The target is the ubiquitin carboxyl-terminal hydrolase MINDY.

Target sequence: MQCVFWLQFEGDGRSGCILLLYSAILTRTIKKVISDMDEPTNRLMGAHGYCTQEMVNLLMTGRAASNAFDNVIELDSGGGKKMLLKGIDRQSDIGLLSLFEHYGSCQVGGNFKTPRLPIWVVCSESHFSVLFSLDKDLLTDCKKFDLYYYDGLARQDEEIRLTVECPEYDEGDLVPPLELVIRTRWKKATVSWNGSDPIL

Starting binder: SLEEAMEIIKNSDDPFTTINAVIILLLQIKDDDDDDDDDDIEELEEAIKDIFGENDEAIVILLEMLIGMVEDGDVEEIELLIQLFGVN

Co-folded model of the target and the binder:
Amino acid sequence: MQCVFWLQFEGDGRSGCILLLYSAILTRTIKKVISDMDEPTNRLMGAHGYCTQEMVNLLMTGRAASNAFDNVIELDSGGGKKMLLKGIDRQSDIGLLSLFEHYGSCQVGGNFKTPRLPIWVVCSESHFSVLFSLDKDLLTDCKKFDLYYYDGLARQDEEIRLTVECPEYDEGDLVPPLELVIRTRWKKATVSWNGSDPIL
Amino acid sequence: SLEEAMEIIKNSDDPFTTINAVIILLLQIKDDDDDDDDDDIEELEEAIKDIFGENDEAIVILLEMLIGMVEDGDVEEIELLIQLFGVN
């Protein structure tokens, strides 16, 4: 069973990814997918064919919630109407970490940051990749541990092993973006690339 | 028309364009009020297998699933699928 997946709509083999997506929609049912979203006019694919958060959430959790934070947030949208922003209501099997949370343009909740399996989809500026641990007990606040990184676009021939150690590193000017993504879950962690060149 | 839609399907490298063309064709077949809908759907199924069967088994499976939805009378669900992807 594949516990890790990567979604790409351009390039060879993309029909299998589209089949997976439609299977997820039909398993949830189309009407429930629409009702999962913040607005019934929200979509699974954004401008220029990029994945929306709804598509990512559908594939990762089986529900097309519009947001990556925990549970539901109620907002007063002005004019006396209230708006419900729907997020993730239970621990996911596979997690999500996002560079965009570091930049402040989204919020990722604990349900995605502490998944049941030590596997995370990494959302960066241009694509998705995977972080995972071989240690199933990697749910405690760390002292020192290894993560393995896989990026299908980089066509990796060898494993990339990152050693993460908390805490004490002060950020320099040249922090690789993947280290910033890691720090959204393990605050102030330092990362050793173990001989690999930092990527992203 | 059917012939124009099949030409689009045959020449498209974009799976979403292919899927949308098939959906539109299926809706046109079911929208016709005549007795030969089943024959038109069978011709579409055979054409899809001829075009994609050796080259893209995943697209064949997907298109057969969509055809099955139309045969079961689930036209509203097909229209909702178009809405979810924001195409046309």

All structures and outcomes described here are computed predictions, untested by experiment.

## Trial 1: I23L and F85M

Binder I23, in helix 2, has no steady target contact, while F85, in helix 5, sits against target L21, Y22, I25, L44 and M45. With I23L and F85M, the variant is a better predicted binder and becomes the working design. M85 keeps target Y22, L44 and M45, and L23 gains no contact. Flexible methionine may fit more easily than a rigid ring, though either substitution could be responsible.

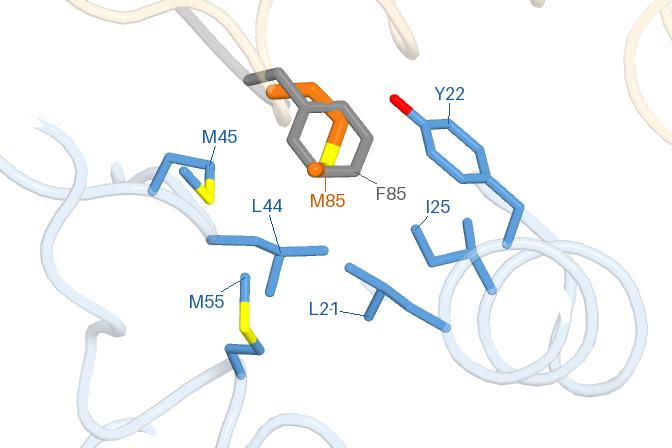
F85M beside target L21, Y22, I25, L44 and M45, with the old side chain gray, the new one orange and target residues blue. Throughout, dashed lines are the polar contacts of just the one model drawn; a bond that most other predictions lack is treated as absent in the text.

## Trial 2: E77D and Q83R

In helix 5, binder E77 grazes target I30 and K31, and Q83 hydrogen-bonds to the backbone of target P40. E77D with Q83R gives a better predicted binder, and both carry forward. The new residues make the same contacts, leaving the gain unexplained.

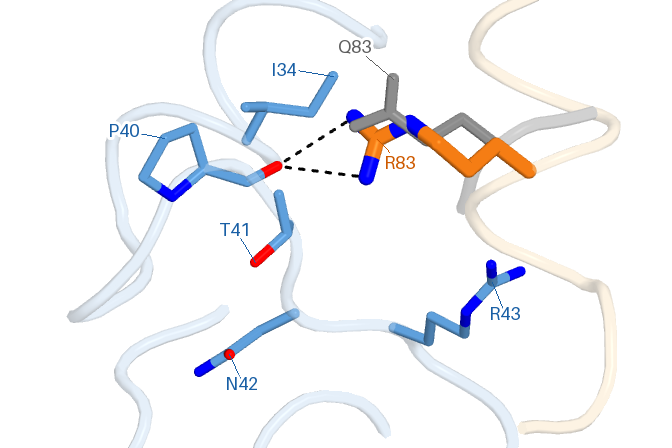
Q83R beside target P40, T41, N42 and R43.

## Trial 3: D13A and N55S

D13A replaces a binder loop residue lacking steady contact, and N55S a helix 3 residue that brushes target S15. The result is a poorer predicted binder and is dropped. A13 gains a backbone hydrogen bond to target R14, but S55 is disengaged and binder F16 loses target L21 and Y22. That lost packing may outweigh the bond.

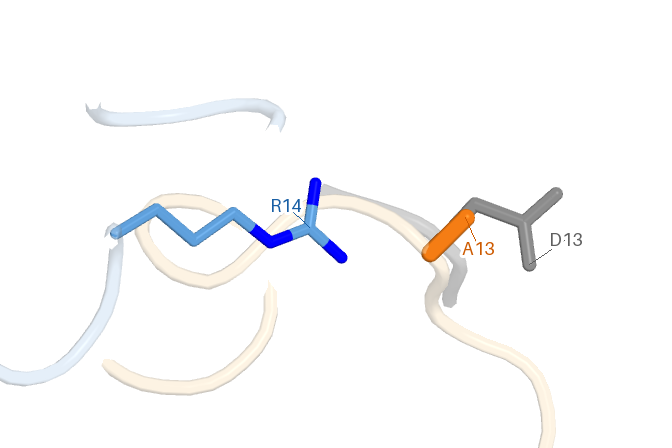
D13A near target R14, with the old binder overlaid on the new pose.

## Trial 4: F16Q and L80E

Binder F16, in helix 2, contacts target F9, I18, L21, Y22 and M45. Binder L80, in helix 5, meets target I30, K31 and I34. F16Q and L80E make a poorer predicted binder, so neither stays. Q16 retains target I18 and hydrogen-bonds to Y22, while E80 retains only target I34. The polar replacements probably sacrifice too much hydrophobic contact.

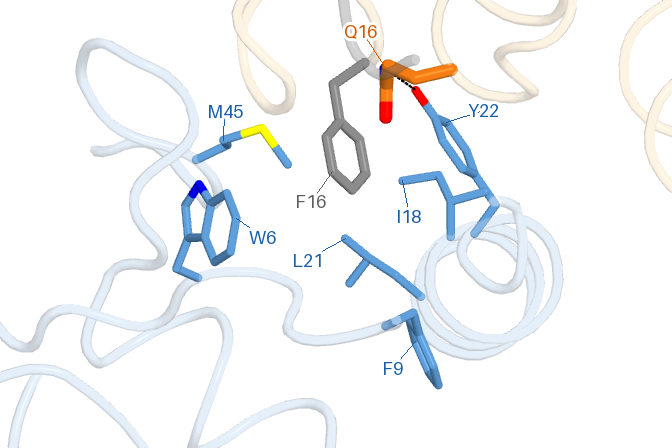
F16Q among target F9, I18, L21, Y22 and M45.

## Trial 5: F16L, I19T and V87I

F16L replaces the same binder ring, I19T a neighbor resting on target Y22, and V87I a loop residue skimming target R43, M45, G46 and G49. This better predicted binder becomes the working design. L16 holds target I18 and M45, T19 keeps target Y22, and I87 has no steady contact. Binder L23 now reaches target Y22, and binder I61 meets target L19, suggesting that smaller side chains let the helices settle differently.

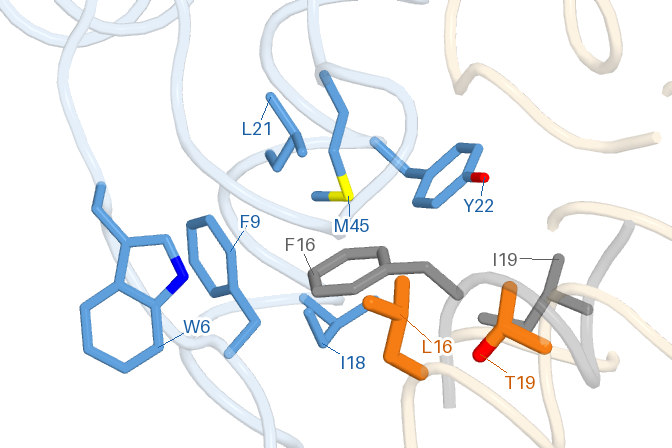
F16L and I19T facing target I18, Y22 and M45.

## Trial 6: D77E and L80D

Binder D77 lies against target I30, and L80 against target I30 and I34. D77E and L80D yield a comparable predicted binder, and the working design stands. E77 keeps target I30 and D80 only target I34. Binder R83 adds hydrogen bonds to the backbone of target T41 and N42, perhaps offsetting the lost leucine.

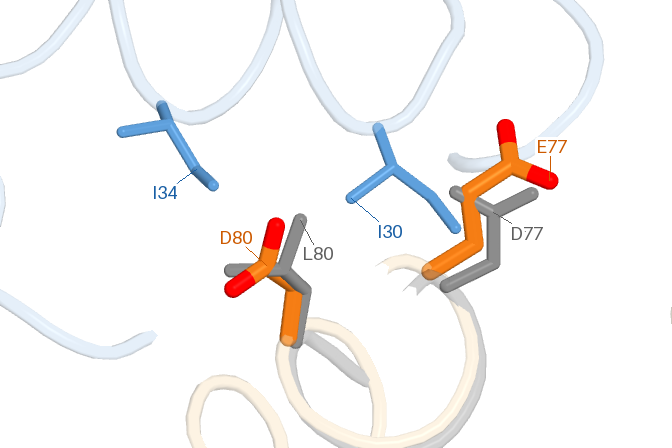
L80D and D77E beside target I30 and I34.

## Trial 7: D56N, A58S and R83I

Target S15 hydrogen-bonds with binder loop residue D56 and touches binder A58 in helix 4, while binder R83 bonds to the backbone of target P40. Combining D56N, A58S and R83I produces a poorer predicted binder, which is discarded. Both S15 contacts survive, and S58 adds a hydrogen bond to target D12. I83 merely grazes target R43; its side chain cannot donate a hydrogen bond, which may contribute.

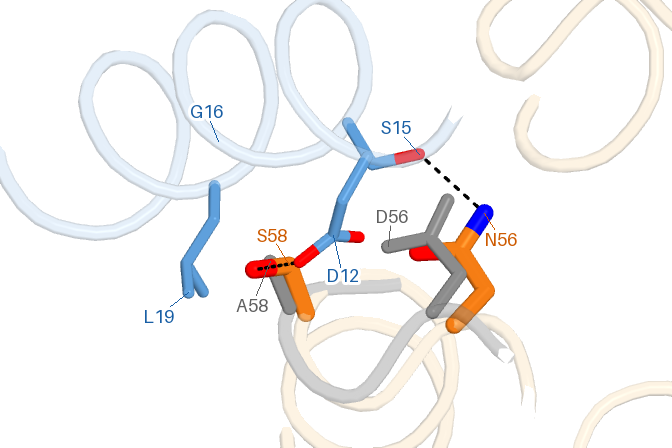
A58S and D56N near target D12 and S15.

## Trial 8: D77M and R83E

D77M and R83E replace the binder's partners for target I30 and the P40 backbone. The variant is about as good a predicted binder and is not adopted. M77 keeps target I30, and E83 forms a salt bridge with target R43. That pairing may balance losses elsewhere, including the backbone bond between binder L84 and target M45.

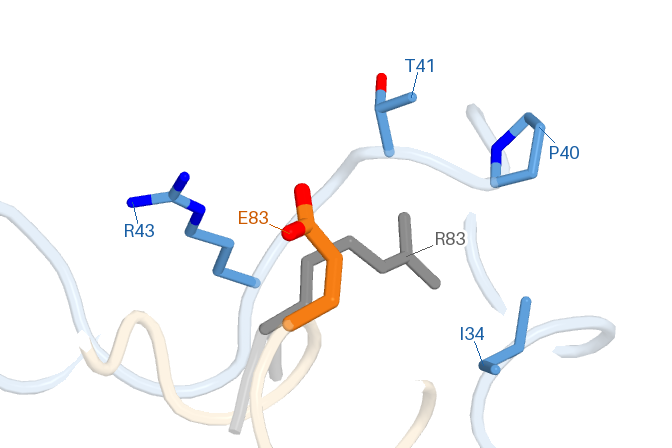
R83E near target P40 and R43.

## Trial 9: L16F and L23A

Binder L16 touches target I18 and M45, and binder L23 touches target Y22. With L16F and L23A, the design is a far poorer predicted binder, so both leucines remain. F16 keeps its position's contacts and adds target W6, whereas A23 loses target Y22. Earlier working designs tolerated F16, making the shortened side chain at 23 the likelier cause, although it is not tested alone.

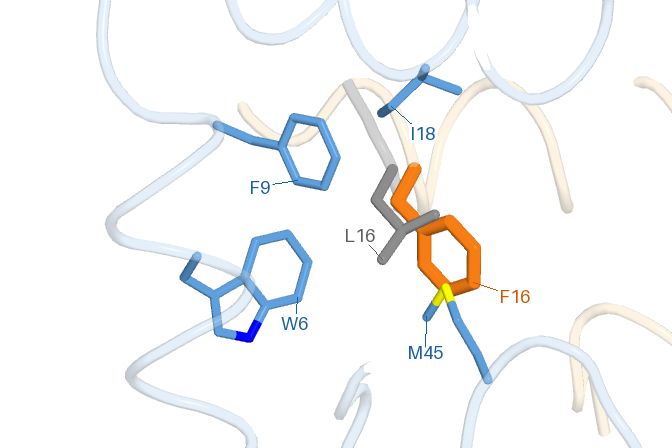
L16F among target W6, F9, I18 and M45.

## Trial 10: D56A and M85L

Binder D56 hydrogen-bonds to target S15, while M85 nestles against target L21, Y22 and M45. D56A plus M85L makes a much poorer predicted binder and is set aside. A56 loses the bond, and L85 keeps only target Y22. Both the missing polar group and leucine's shorter, branched shape plausibly matter.

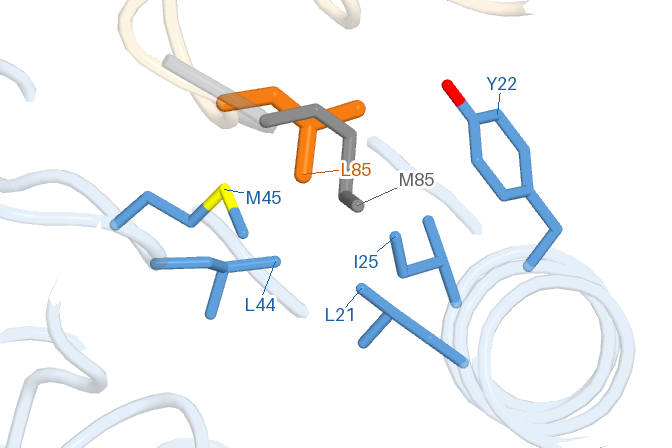
M85L beside target L21, Y22 and M45.

## Trial 11: P15F and A58S

Binder P15, in helix 2, rests on target R14 and S15, and binder A58 also meets that serine. P15F with A58S gives a far poorer predicted binder, and neither is kept. Both positions retain their partners, but binder L16 loses target I18 and binder M65 trades target Y22 for L19. The bulky ring may displace neighboring packing, though A58S also appeared in trial 7's poorer variant.

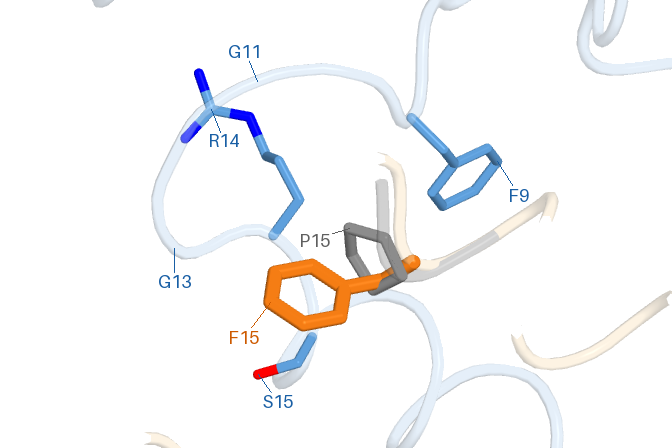
P15F near target R14 and S15.

## Trial 12: I59S, L62I, M65V and M69S

Along binder helix 4, I59 brushes target S15, L62 contacts target I18, L19 and Y22, M65 covers target Y22 and L26, and M69 meets target L26. Together, I59S, L62I, M65V and M69S make a much poorer predicted binder and are dropped. I62 keeps only target L19, V65 disengages, and the serines make only glancing contact. This hydrophobic face seems to need side chains with more reach.

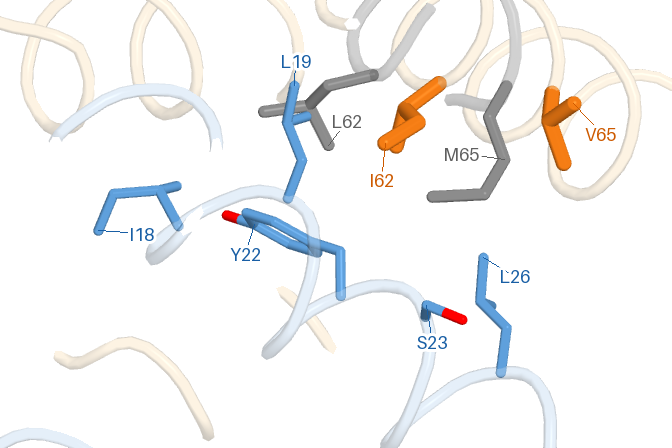
L62I and M65V opposite target I18, L19, Y22 and L26.

## Trial 13: S12A, I41F, E71K and L80D

S12A, I41F and E71K alter binder residues without steady target contact, in a loop, helix 3 and helix 4. L80D replaces the leucine against target I30 and I34. The combination is a better predicted binder and becomes the working design. D80 keeps target I34 and forms a salt bridge with target K31, while binder R83 adds bonds to the backbone of target T41 and N42. The charge pair may help, but L80D brought no gain alongside D77E, so the other substitutions, still off the interface, could contribute.

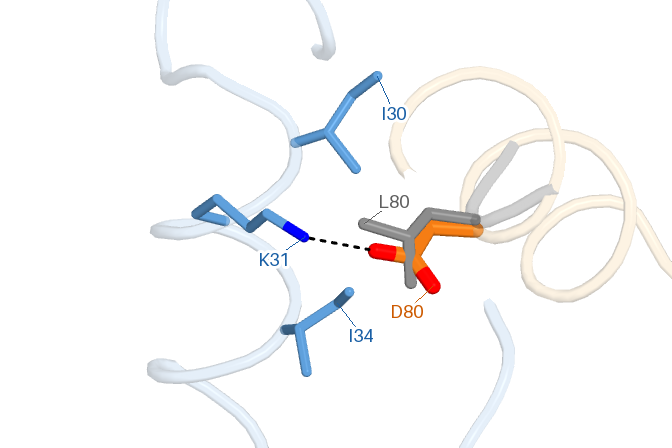
L80D beside target I30, K31 and I34.

## Trial 14: L16Q and I59F

Binder L16 contacts target I18 and M45, and I59 lightly touches target S15. L16Q and I59F yield a poorer predicted binder, leaving the working design unchanged. Q16 keeps both partners and F59 presses on target S15, but binder L23, A58 and I61 lose their previous contacts. Glutamine may suit the nonpolar patch poorly, or the ring may shift helix 4.

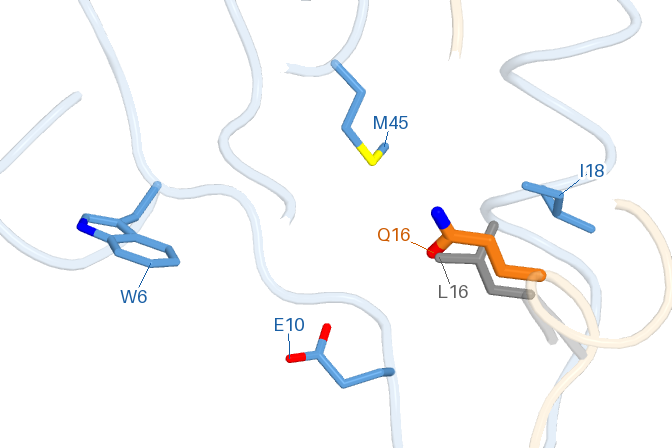
L16Q near target I18 and M45.

## Trial 15: L16Q, T17E and L66F

L16Q again replaces the binder's contact with target I18 and M45. It accompanies T17E, at a position without steady contact, and L66F, where helix 4 meets target Y22. This poorer predicted binder is not retained. Q16 only skims target I18, E17 stays unengaged, and F66 keeps target Y22. Lost hydrophobic packing at 16 is a plausible cause.

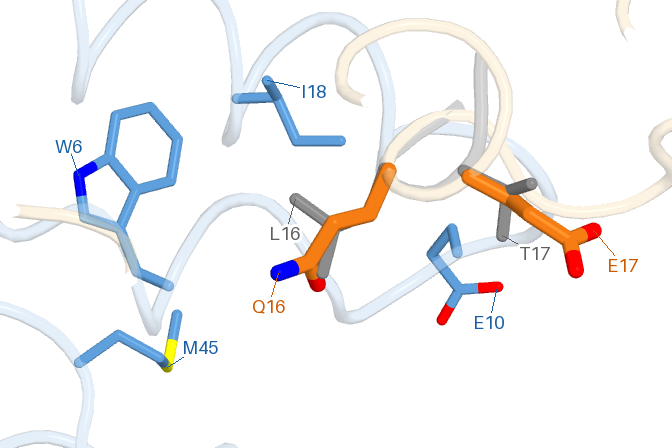
L16Q and T17E near target W6, E10, I18 and M45.

## Trial 16: D32E and E79K

Neither binder D32, in a loop, nor E79, in helix 5, steadily contacts the target. D32E with E79K gives a similar predicted binder and is not carried forward. Both positions stay off the interface, and a new salt bridge between binder D77 and target K31 brings no evident benefit.

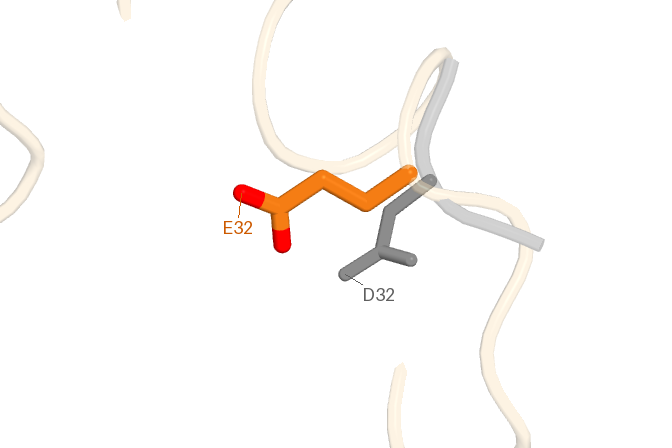
D32E, with no target residue near enough to draw.

## Trial 17: K49E and I59F

Binder K49, in helix 3, has no steady target partner, and I59 grazes target S15. With K49E and I59F, the variant is a poorer predicted binder and is dropped. E49 gains no contact, F59 leans on target S15, and binder L16 loses target I18. Both I59F variants fare worse, hinting that bulk here is unhelpful, though neither isolates it.

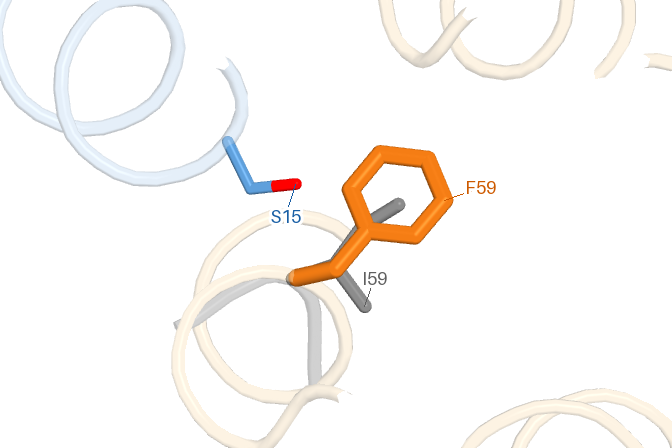
I59F beside target S15.

## What the predictions favor

The best design comes from trial 13 and is a far better predicted binder than the start, with a confidently modelled interface. It carries S12A, F16L, I19T, I23L, I41F, E71K, E77D, L80D, Q83R, F85M and V87I.

Final binder: SLEEAMEIIKNADDPLTTTNAVLILLLQIKDDDDDDDDDDFEELEEAIKDIFGENDEAIVILLEMLIGMVKDGDVEDIEDLIRLMGIN

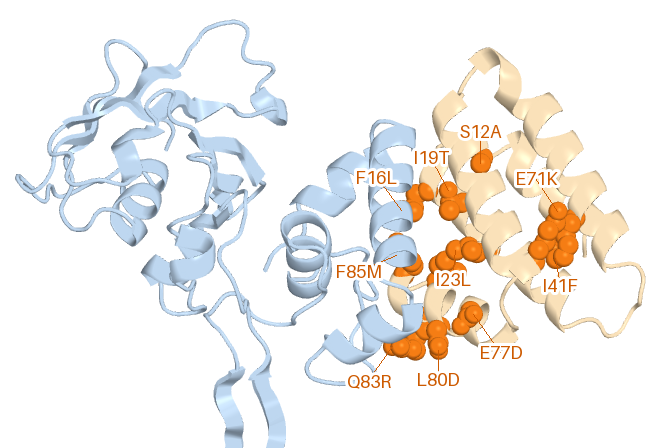
The final complex, with the target pale blue, the binder pale orange and substituted side chains as orange spheres.

The predictions favor mostly nonpolar coverage of target I18, L19, L21, Y22, L26 and M45. The binder supplies it through L16, T19 and L23 in helix 2, through I61, L62, M65, L66 and M69 in helix 4, and through flexible M85. Binder L81 and L84 extend this packing toward target I30 and I34, and L84 pairs its backbone with target L44 and M45.

Around that core, the favored binder has compact P15 and A58 and a hydrogen-bonding residue at 56, all facing target S15. Aspartate at 80 pairs with target K31, and arginine at 83 bonds to the target backbone from P40 to N42, although glutamate there appears tolerated.

Because substitutions always come in groups, individual preferences remain inferences. The predictions argue against glutamine at binder position 16, aromatic bulk at 15 or 59, alanine at 23 or 56, leucine at 85, and shortening the hydrophobic side chains of helix 4.